The target is a cobalamin binding protein from Armatimonadota, with the sequence: MYTYDMMEEMSECTVLSCPAQFSRLSAEAKLFQSLSDATRLAILKALVVRPLRVVDLCALTGRAQPNVSAHLACLRDSGLVIGKPKGRETYYAIAEPEMIAALKATERVVSKVGHRICGCPLLPLLEQ

The starting binder is a 122-residue nanobody, with the sequence: QVQLVETGGGLVQAGGSLRLSCAASGNIEDLDRMGWYRQAPGKQRELVAAIILRLLLYYADSVQGRFTISRDNAKNAVYLQMNSLTPEDTAVYFCNAAKRPSPYSDDYYEYWGQGTQVTVSS

Predicted complex (target, then binder):
Amino acid sequence: MYTYDMMEEMSECTVLSCPAQFSRLSAEAKLFQSLSDATRLAILKALVVRPLRVVDLCALTGRAQPNVSAHLACLRDSGLVIGKPKGRETYYAIAEPEMIAALKATERVVSKVGHRICGCPLLPLLEQ
Amino acid sequence: QVQLVETGGGLVQAGGSLRLSCAASGNIEDLDRMGWYRQAPGKQRELVAAIILRLLLYYADSVQGRFTISRDNAKNAVYLQMNSLTPEDTAVYFCNAAKRPSPYSDDYYEYWGQGTQVTVSS
Repeated sequence: MYTYDMMEEMSECTVLSCPAQFSRLSAEAKLFQSLSDATRLAILKALVVRPLRVVDLCALTGRAQPNVSAHLACLRDSGLVIGKPKGRETYYAIAEPEMIAALKATERVVSKVGHRICGCPLLPLLEQ
Repeated sequence: QVQLVETGGGLVQAGGSLRLSCAASGNIEDLDRMGWYRQAPGKQRELVAAIILRLLLYYADSVQGRFTISRDNAKNAVYLQMNSLTPEDTAVYFCNAAKRPSPYSDDYYEYWGQGTQVTVSS
């Protein structure tokens, strides 16, 4: 079991199959929902530069190892992260190259309109 | 082809403050990570602070709460504000940057400044 807050994080981390009548739009919506967790997003942003070990991700995010490991398990089960064994350690990398490009692009969007996004009354602020 | 030049090092008494500056020859918005490493005599170089994708901040445990990293796109520079300095902070401080040029490869480029000496006396 991979979780520090097992029941809540298992619920957020579970990637359900898309039923046959769901469109690719439903899958895309779930992708963005999975990225809305602040810790998972920080992990993904750290991995944009290069593959990293769990201990490196803990240091960079400031989160305890059980928490980071649970988020990595969620990201791996979702196909967003892959573990690459190297000796006795595992290095994690972003599995899909287009996710790297997307993370860089969203950062550019936030630097332009982030103030308006945070000020929008219809978009609740996410729990940090 | 990014060149990094550090300034602001020097001698300071314990408890004092210094602000290091790192000027980049290229646009720092093109860099995926910028940060500061330090190397004390006889020790390995260690990461002190970093900014990853403009938003994710890292600090080594030994400097948490005392050091602040920041960037200024208009001045094309990165700064390290160092407060409450102790003799254990004495080291050569290096500006560092990294860029992943393609999402389709794990290759990345890393750039280093020449270093600036920080000496904290008792």

Both chains are numbered sequentially, without an antibody scheme. The site is mostly helical and combines target residues A42 to P51 with a stretch from P97 to S111, along with L60 and K84. It mixes nonpolar side chains, such as V48, V49 and I100, with charged ones, such as R50, K104 and E107. Nothing here is measured in the laboratory: every structure and every outcome is computed.

The first design swaps in R100→Y and Y108→F, both in CDR3, and is predicted to be a weaker binder than the starting sequence. Originally, binder R100 hydrogen-bonds to the backbone of target V48, lies against I100 and makes a backbone hydrogen bond with K104, while binder Y108 rests on target R50. The variant cannot be placed reliably, and this design alone does not separate the two mutations. The parent sequence, meaning the best design so far, is unchanged.

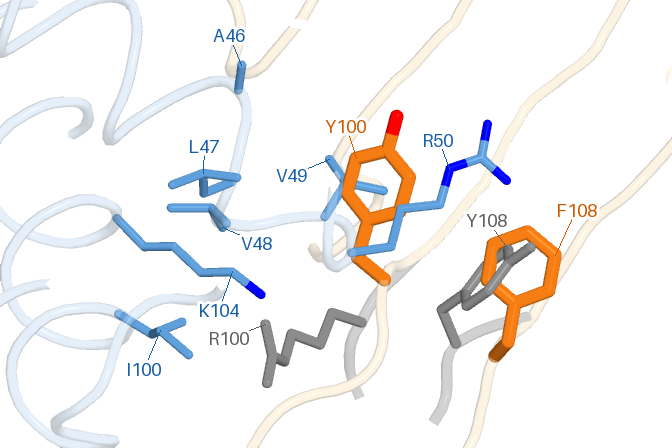
R100→Y and Y108→F are laid onto the parent's pose near target V48, R50, I100 and K104, with old side chains gray, new ones orange and target residues blue. Throughout, dashed lines are the polar contacts of just the one model drawn; the discussion ignores those that don't recur across predictions.

Carrying R54→E in CDR2, the binder forms a weaker predicted interaction than the parent sequence does. Binder R54 lies along target E107 and forms a salt bridge with it. No dependable pose emerges for the variant, but a glutamate here would face another negative charge, so repulsion is a reasonable inference. The mutation is dropped.

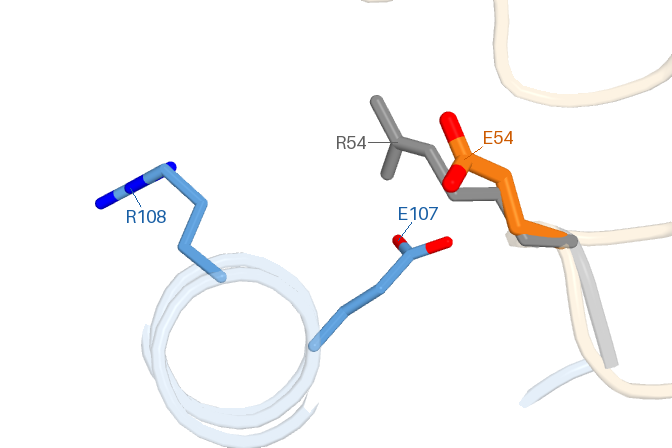
R54→E is shown with target E107 and R108.

The D106→P variant is predicted to engage the target less strongly than the parent sequence, and is set aside. In CDR3, binder D106 touches target P51 and pairs with the positive charge of K84. The variant's contacts are uncertain, but proline cannot form that salt bridge and also restricts the backbone, and either could account for the loss.

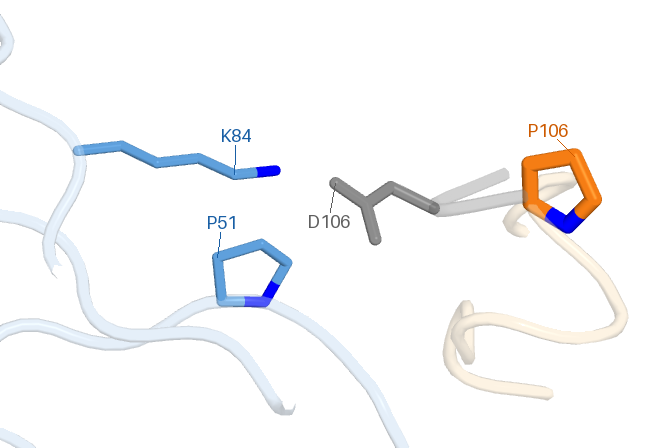
D106→P is superimposed on the parent's pose beside target P51 and K84.

Together, R54→H and Y108→E appear to impair modelled binding, and neither is kept. Histidine, being mostly neutral, is unlikely to preserve the salt bridge to target E107, while glutamate removes the aromatic ring that lay against target R50. The model settles on no clear arrangement, so the cost cannot be assigned to either mutation.

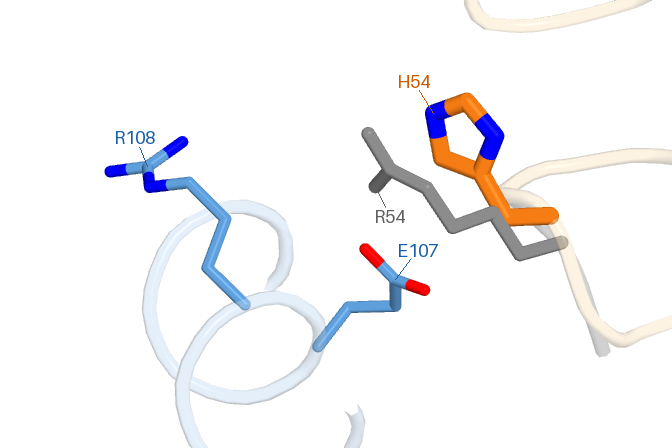
R54→H is laid onto the parent's pose near target E107 and R108.

Swapping in R54→L makes the nanobody a far stronger predicted binder. The salt bridge to target E107 disappears, but binder L54 lies against both E107 and R108 and makes a backbone hydrogen bond with E107. Elsewhere, binder R100 loses its backbone hydrogen bond with target K104. Charged side chains have nonpolar stems, and leucine probably fits against these while letting the loop settle on the helix. This design becomes the parent sequence.

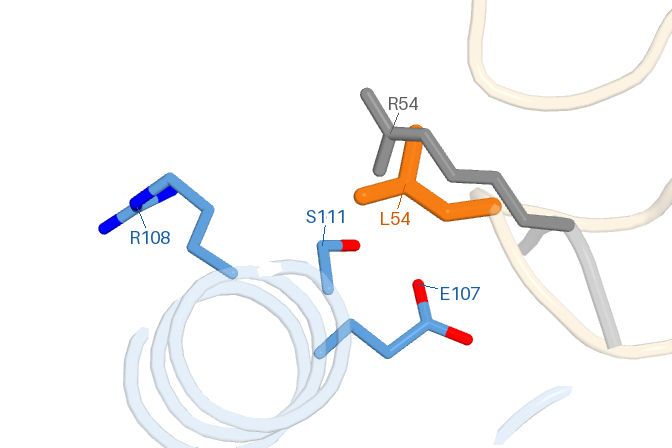
R54→L is shown with target E107, R108 and S111.

With L53→E in CDR2, the computed interaction is far weaker than that of the parent sequence. Binder L53 sits among target K45, V48 and E107, whereas the glutamate variant has no trustworthy placement. Although K45 offers a positive charge, an acid here would probably be partly buried beside V48 and repelled by E107. The leucine stays.

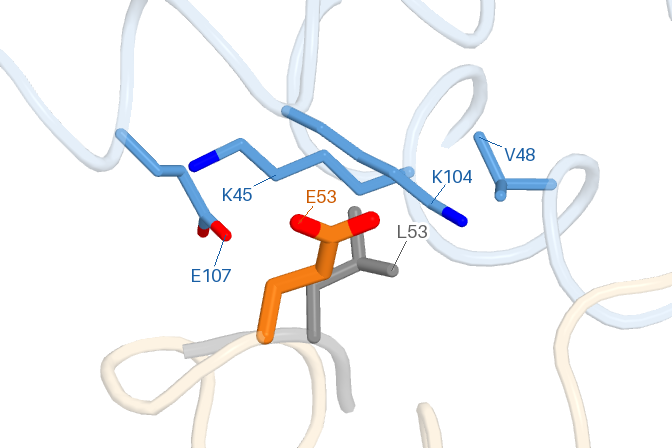
L53→E is overlaid on the parent's pose among target K45, V48, K104 and E107.

The Y108→F variant is expected to engage the target about as strongly as the parent sequence, and is not adopted. Either ring rests on target R50, so the tyrosine hydroxyl seems dispensable. This points to R100→Y as the likelier cause of the loss in the first design, although the parent sequence has since changed.

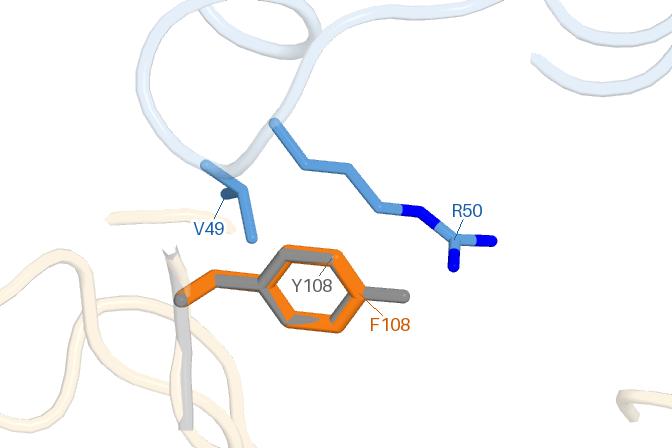
Y108→F is shown beside target V49 and R50.

L55→V, in CDR2, appears to impair predicted binding severely and is discarded. In the parent sequence, binder L55 contacts target E107 and V110 and makes a backbone hydrogen bond with E107. The variant's pose is unresolved. Valine is also hydrophobic, but it is shorter and branches closer to the backbone, so it may fail to reach V110 or may disturb the hydrogen bond.

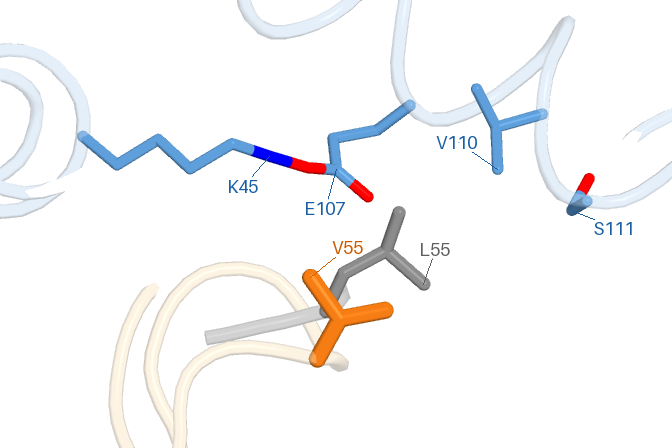
L55→V is shown with target K45, E107, V110 and S111.

Introducing M34→V in CDR1 and Y58→V in CDR2 gives a stronger predicted binder. Binder residue 34 has no persistent contact with the target before or after, and V58 touches target L60 as the tyrosine did. A new contact appears between binder I52 and target A46, which suggests that the smaller side chains let CDR2 sit a little differently. Neither mutation can be credited alone, and both pass into the parent sequence.

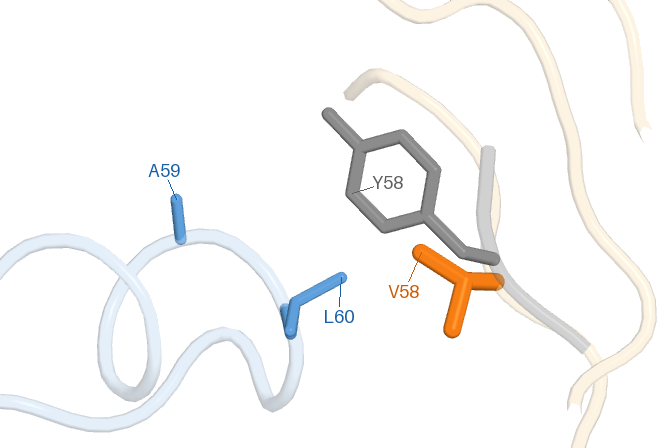
Y58→V is shown next to target A59 and L60.

Carrying Y108→F on this new background, the binder forms a modelled interaction that roughly matches that of the parent sequence. Phenylalanine again takes over the contact with target R50, which supports the view that the ring is what matters there. The tyrosine is retained.

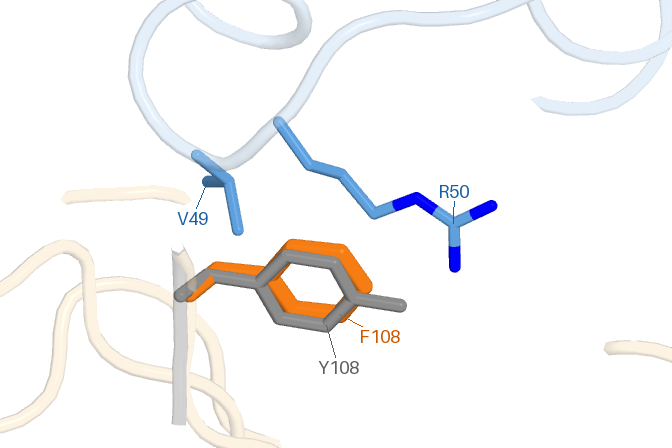
Y108→F is drawn with target V49 and R50.

The A98→I variant, altered in CDR3, is predicted to engage the target more strongly than the parent sequence. Alanine only grazes target V49, whereas isoleucine lies against both V49 and R50, and binder D32 now reaches V49 as well. The larger hydrophobic side chain plausibly fills space that alanine left open. The mutation is carried forward.

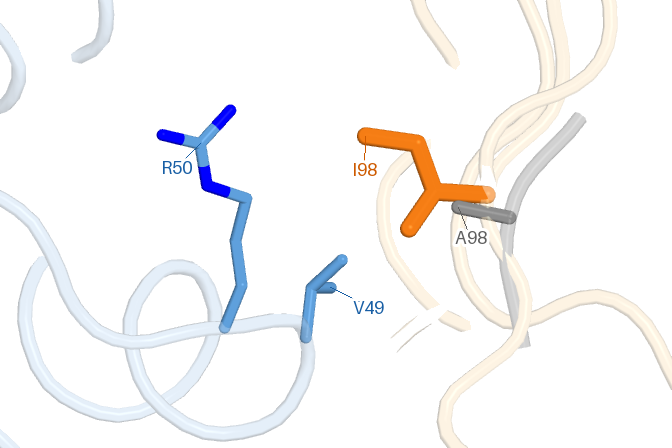
A98→I is shown beside target V49 and R50.

Y104→D, also in CDR3, appears to have little effect on computed binding. Binder Y104 rests against target P97, which the aspartate scarcely reaches. Since that contact can fade without an evident penalty, it probably contributes little. The parent sequence keeps its tyrosine.

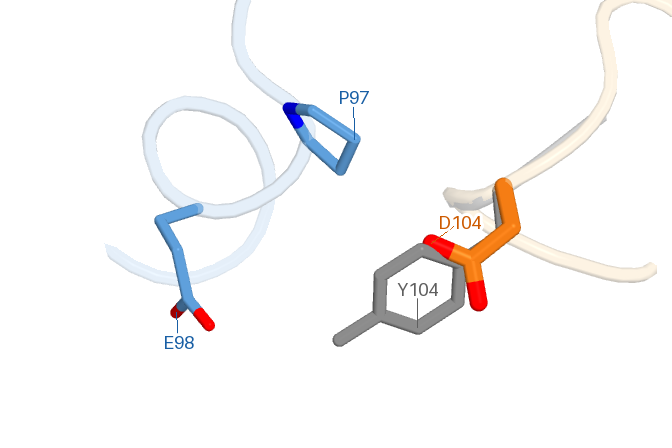
Y104→D is shown with target P97 and E98.

Swapping in L53→D leaves a far weaker predicted binder, and the mutation is rejected. The contacts that leucine made with target K45 and V48 are lost, and the aspartate sits against E107, bringing like charges together. Both acids have now fared poorly here, consistent with a position that needs nonpolar contact and does not tolerate negative charge.

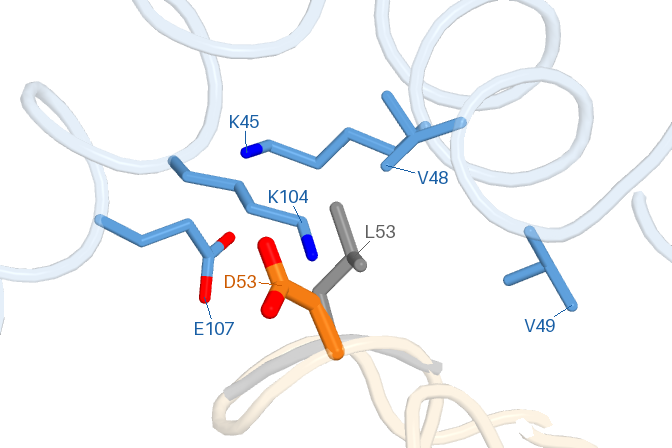
L53→D is shown among target K45, V48, V49, K104 and E107.

With D32→N in CDR1, the predicted interaction is about equal to that of the parent sequence, which stays as it is. Asparagine keeps the contact with target V49 but gives up the salt bridge to K104, and binder V58 also loses touch with target L60. The contacts do not explain why these losses cost so little, though salt bridges exposed to water often add little net stability.

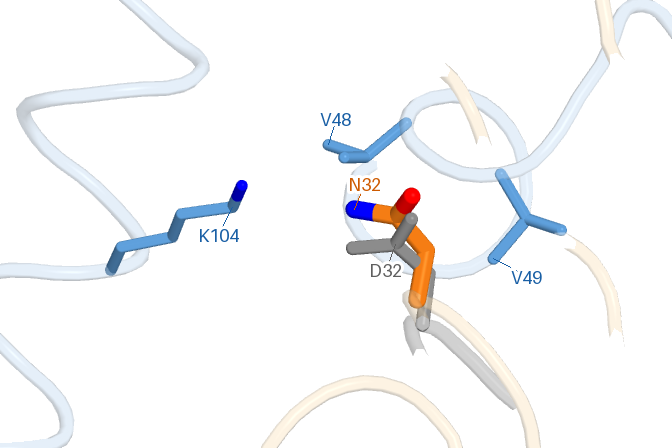
D32→N is shown with target V48, V49 and K104.

The L54→E variant is predicted to engage the target far less strongly than the parent sequence, and is not kept. Binder L54 lies against target E107 and shares a backbone hydrogen bond with it, while the variant cannot be positioned with any certainty. As with R54→E, the likely difficulty is an acid facing E107, now compounded by the loss of the leucine's fit.

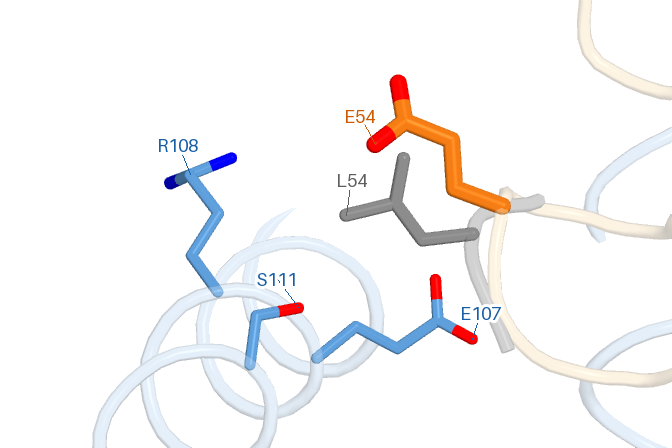
L54→E is laid onto the parent's pose near target E107, R108 and S111.

The best design overall carries M34→V, R54→L, Y58→V and A98→I. It is predicted to bind far better than the starting nanobody, with moderate confidence in the modelled interface, and its sequence is: QVQLVETGGGLVQAGGSLRLSCAASGNIEDLDRVGWYRQAPGKQRELVAAIILLLLLVYADSVQGRFTISRDNAKNAVYLQMNSLTPEDTAVYFCNAIKRPSPYSDDYYEYWGQGTQVTVSS

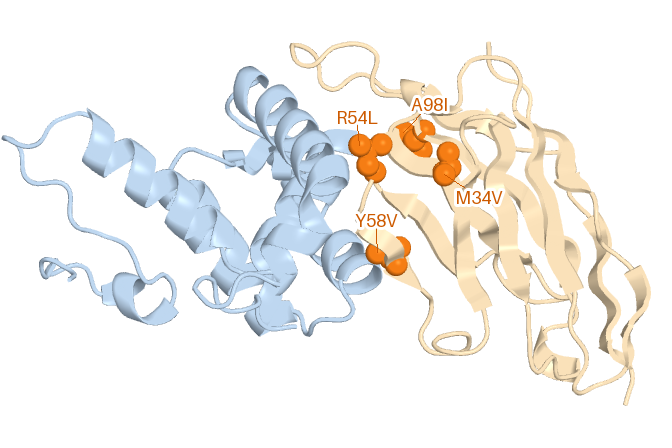
The whole final complex is shown with the target pale blue, the binder pale orange and the side chains that differ from the start as orange spheres.

The predictions favor, above all, a hydrophobic CDR2 laid against the target helices. Leucine is the preferred residue among those tried at binder positions 53, 54 and 55, which together surround target E107 and reach K45, V48 and V110. At position 54, nonpolar fit is favored even over a salt bridge. Binder I52, L56 and V58 extend this surface across target A42, K45, A46 and L60, although the first two are untested and V58 is supported only in combination with V34.

In CDR3, the predictions favor a bulky aliphatic side chain at binder position 98, against target V49 and R50, and accept either tyrosine or phenylalanine at 108. They support keeping binder D106 opposite target K84 and, less directly, binder R100, which hydrogen-bonds to the backbone of target L47 and V48. The charge of binder D32 and the ring of Y104 appear dispensable. The changes to avoid are an acid at 53 or 54, a shortening of L55 to valine, a proline at 106 and, probably, a tyrosine at 100.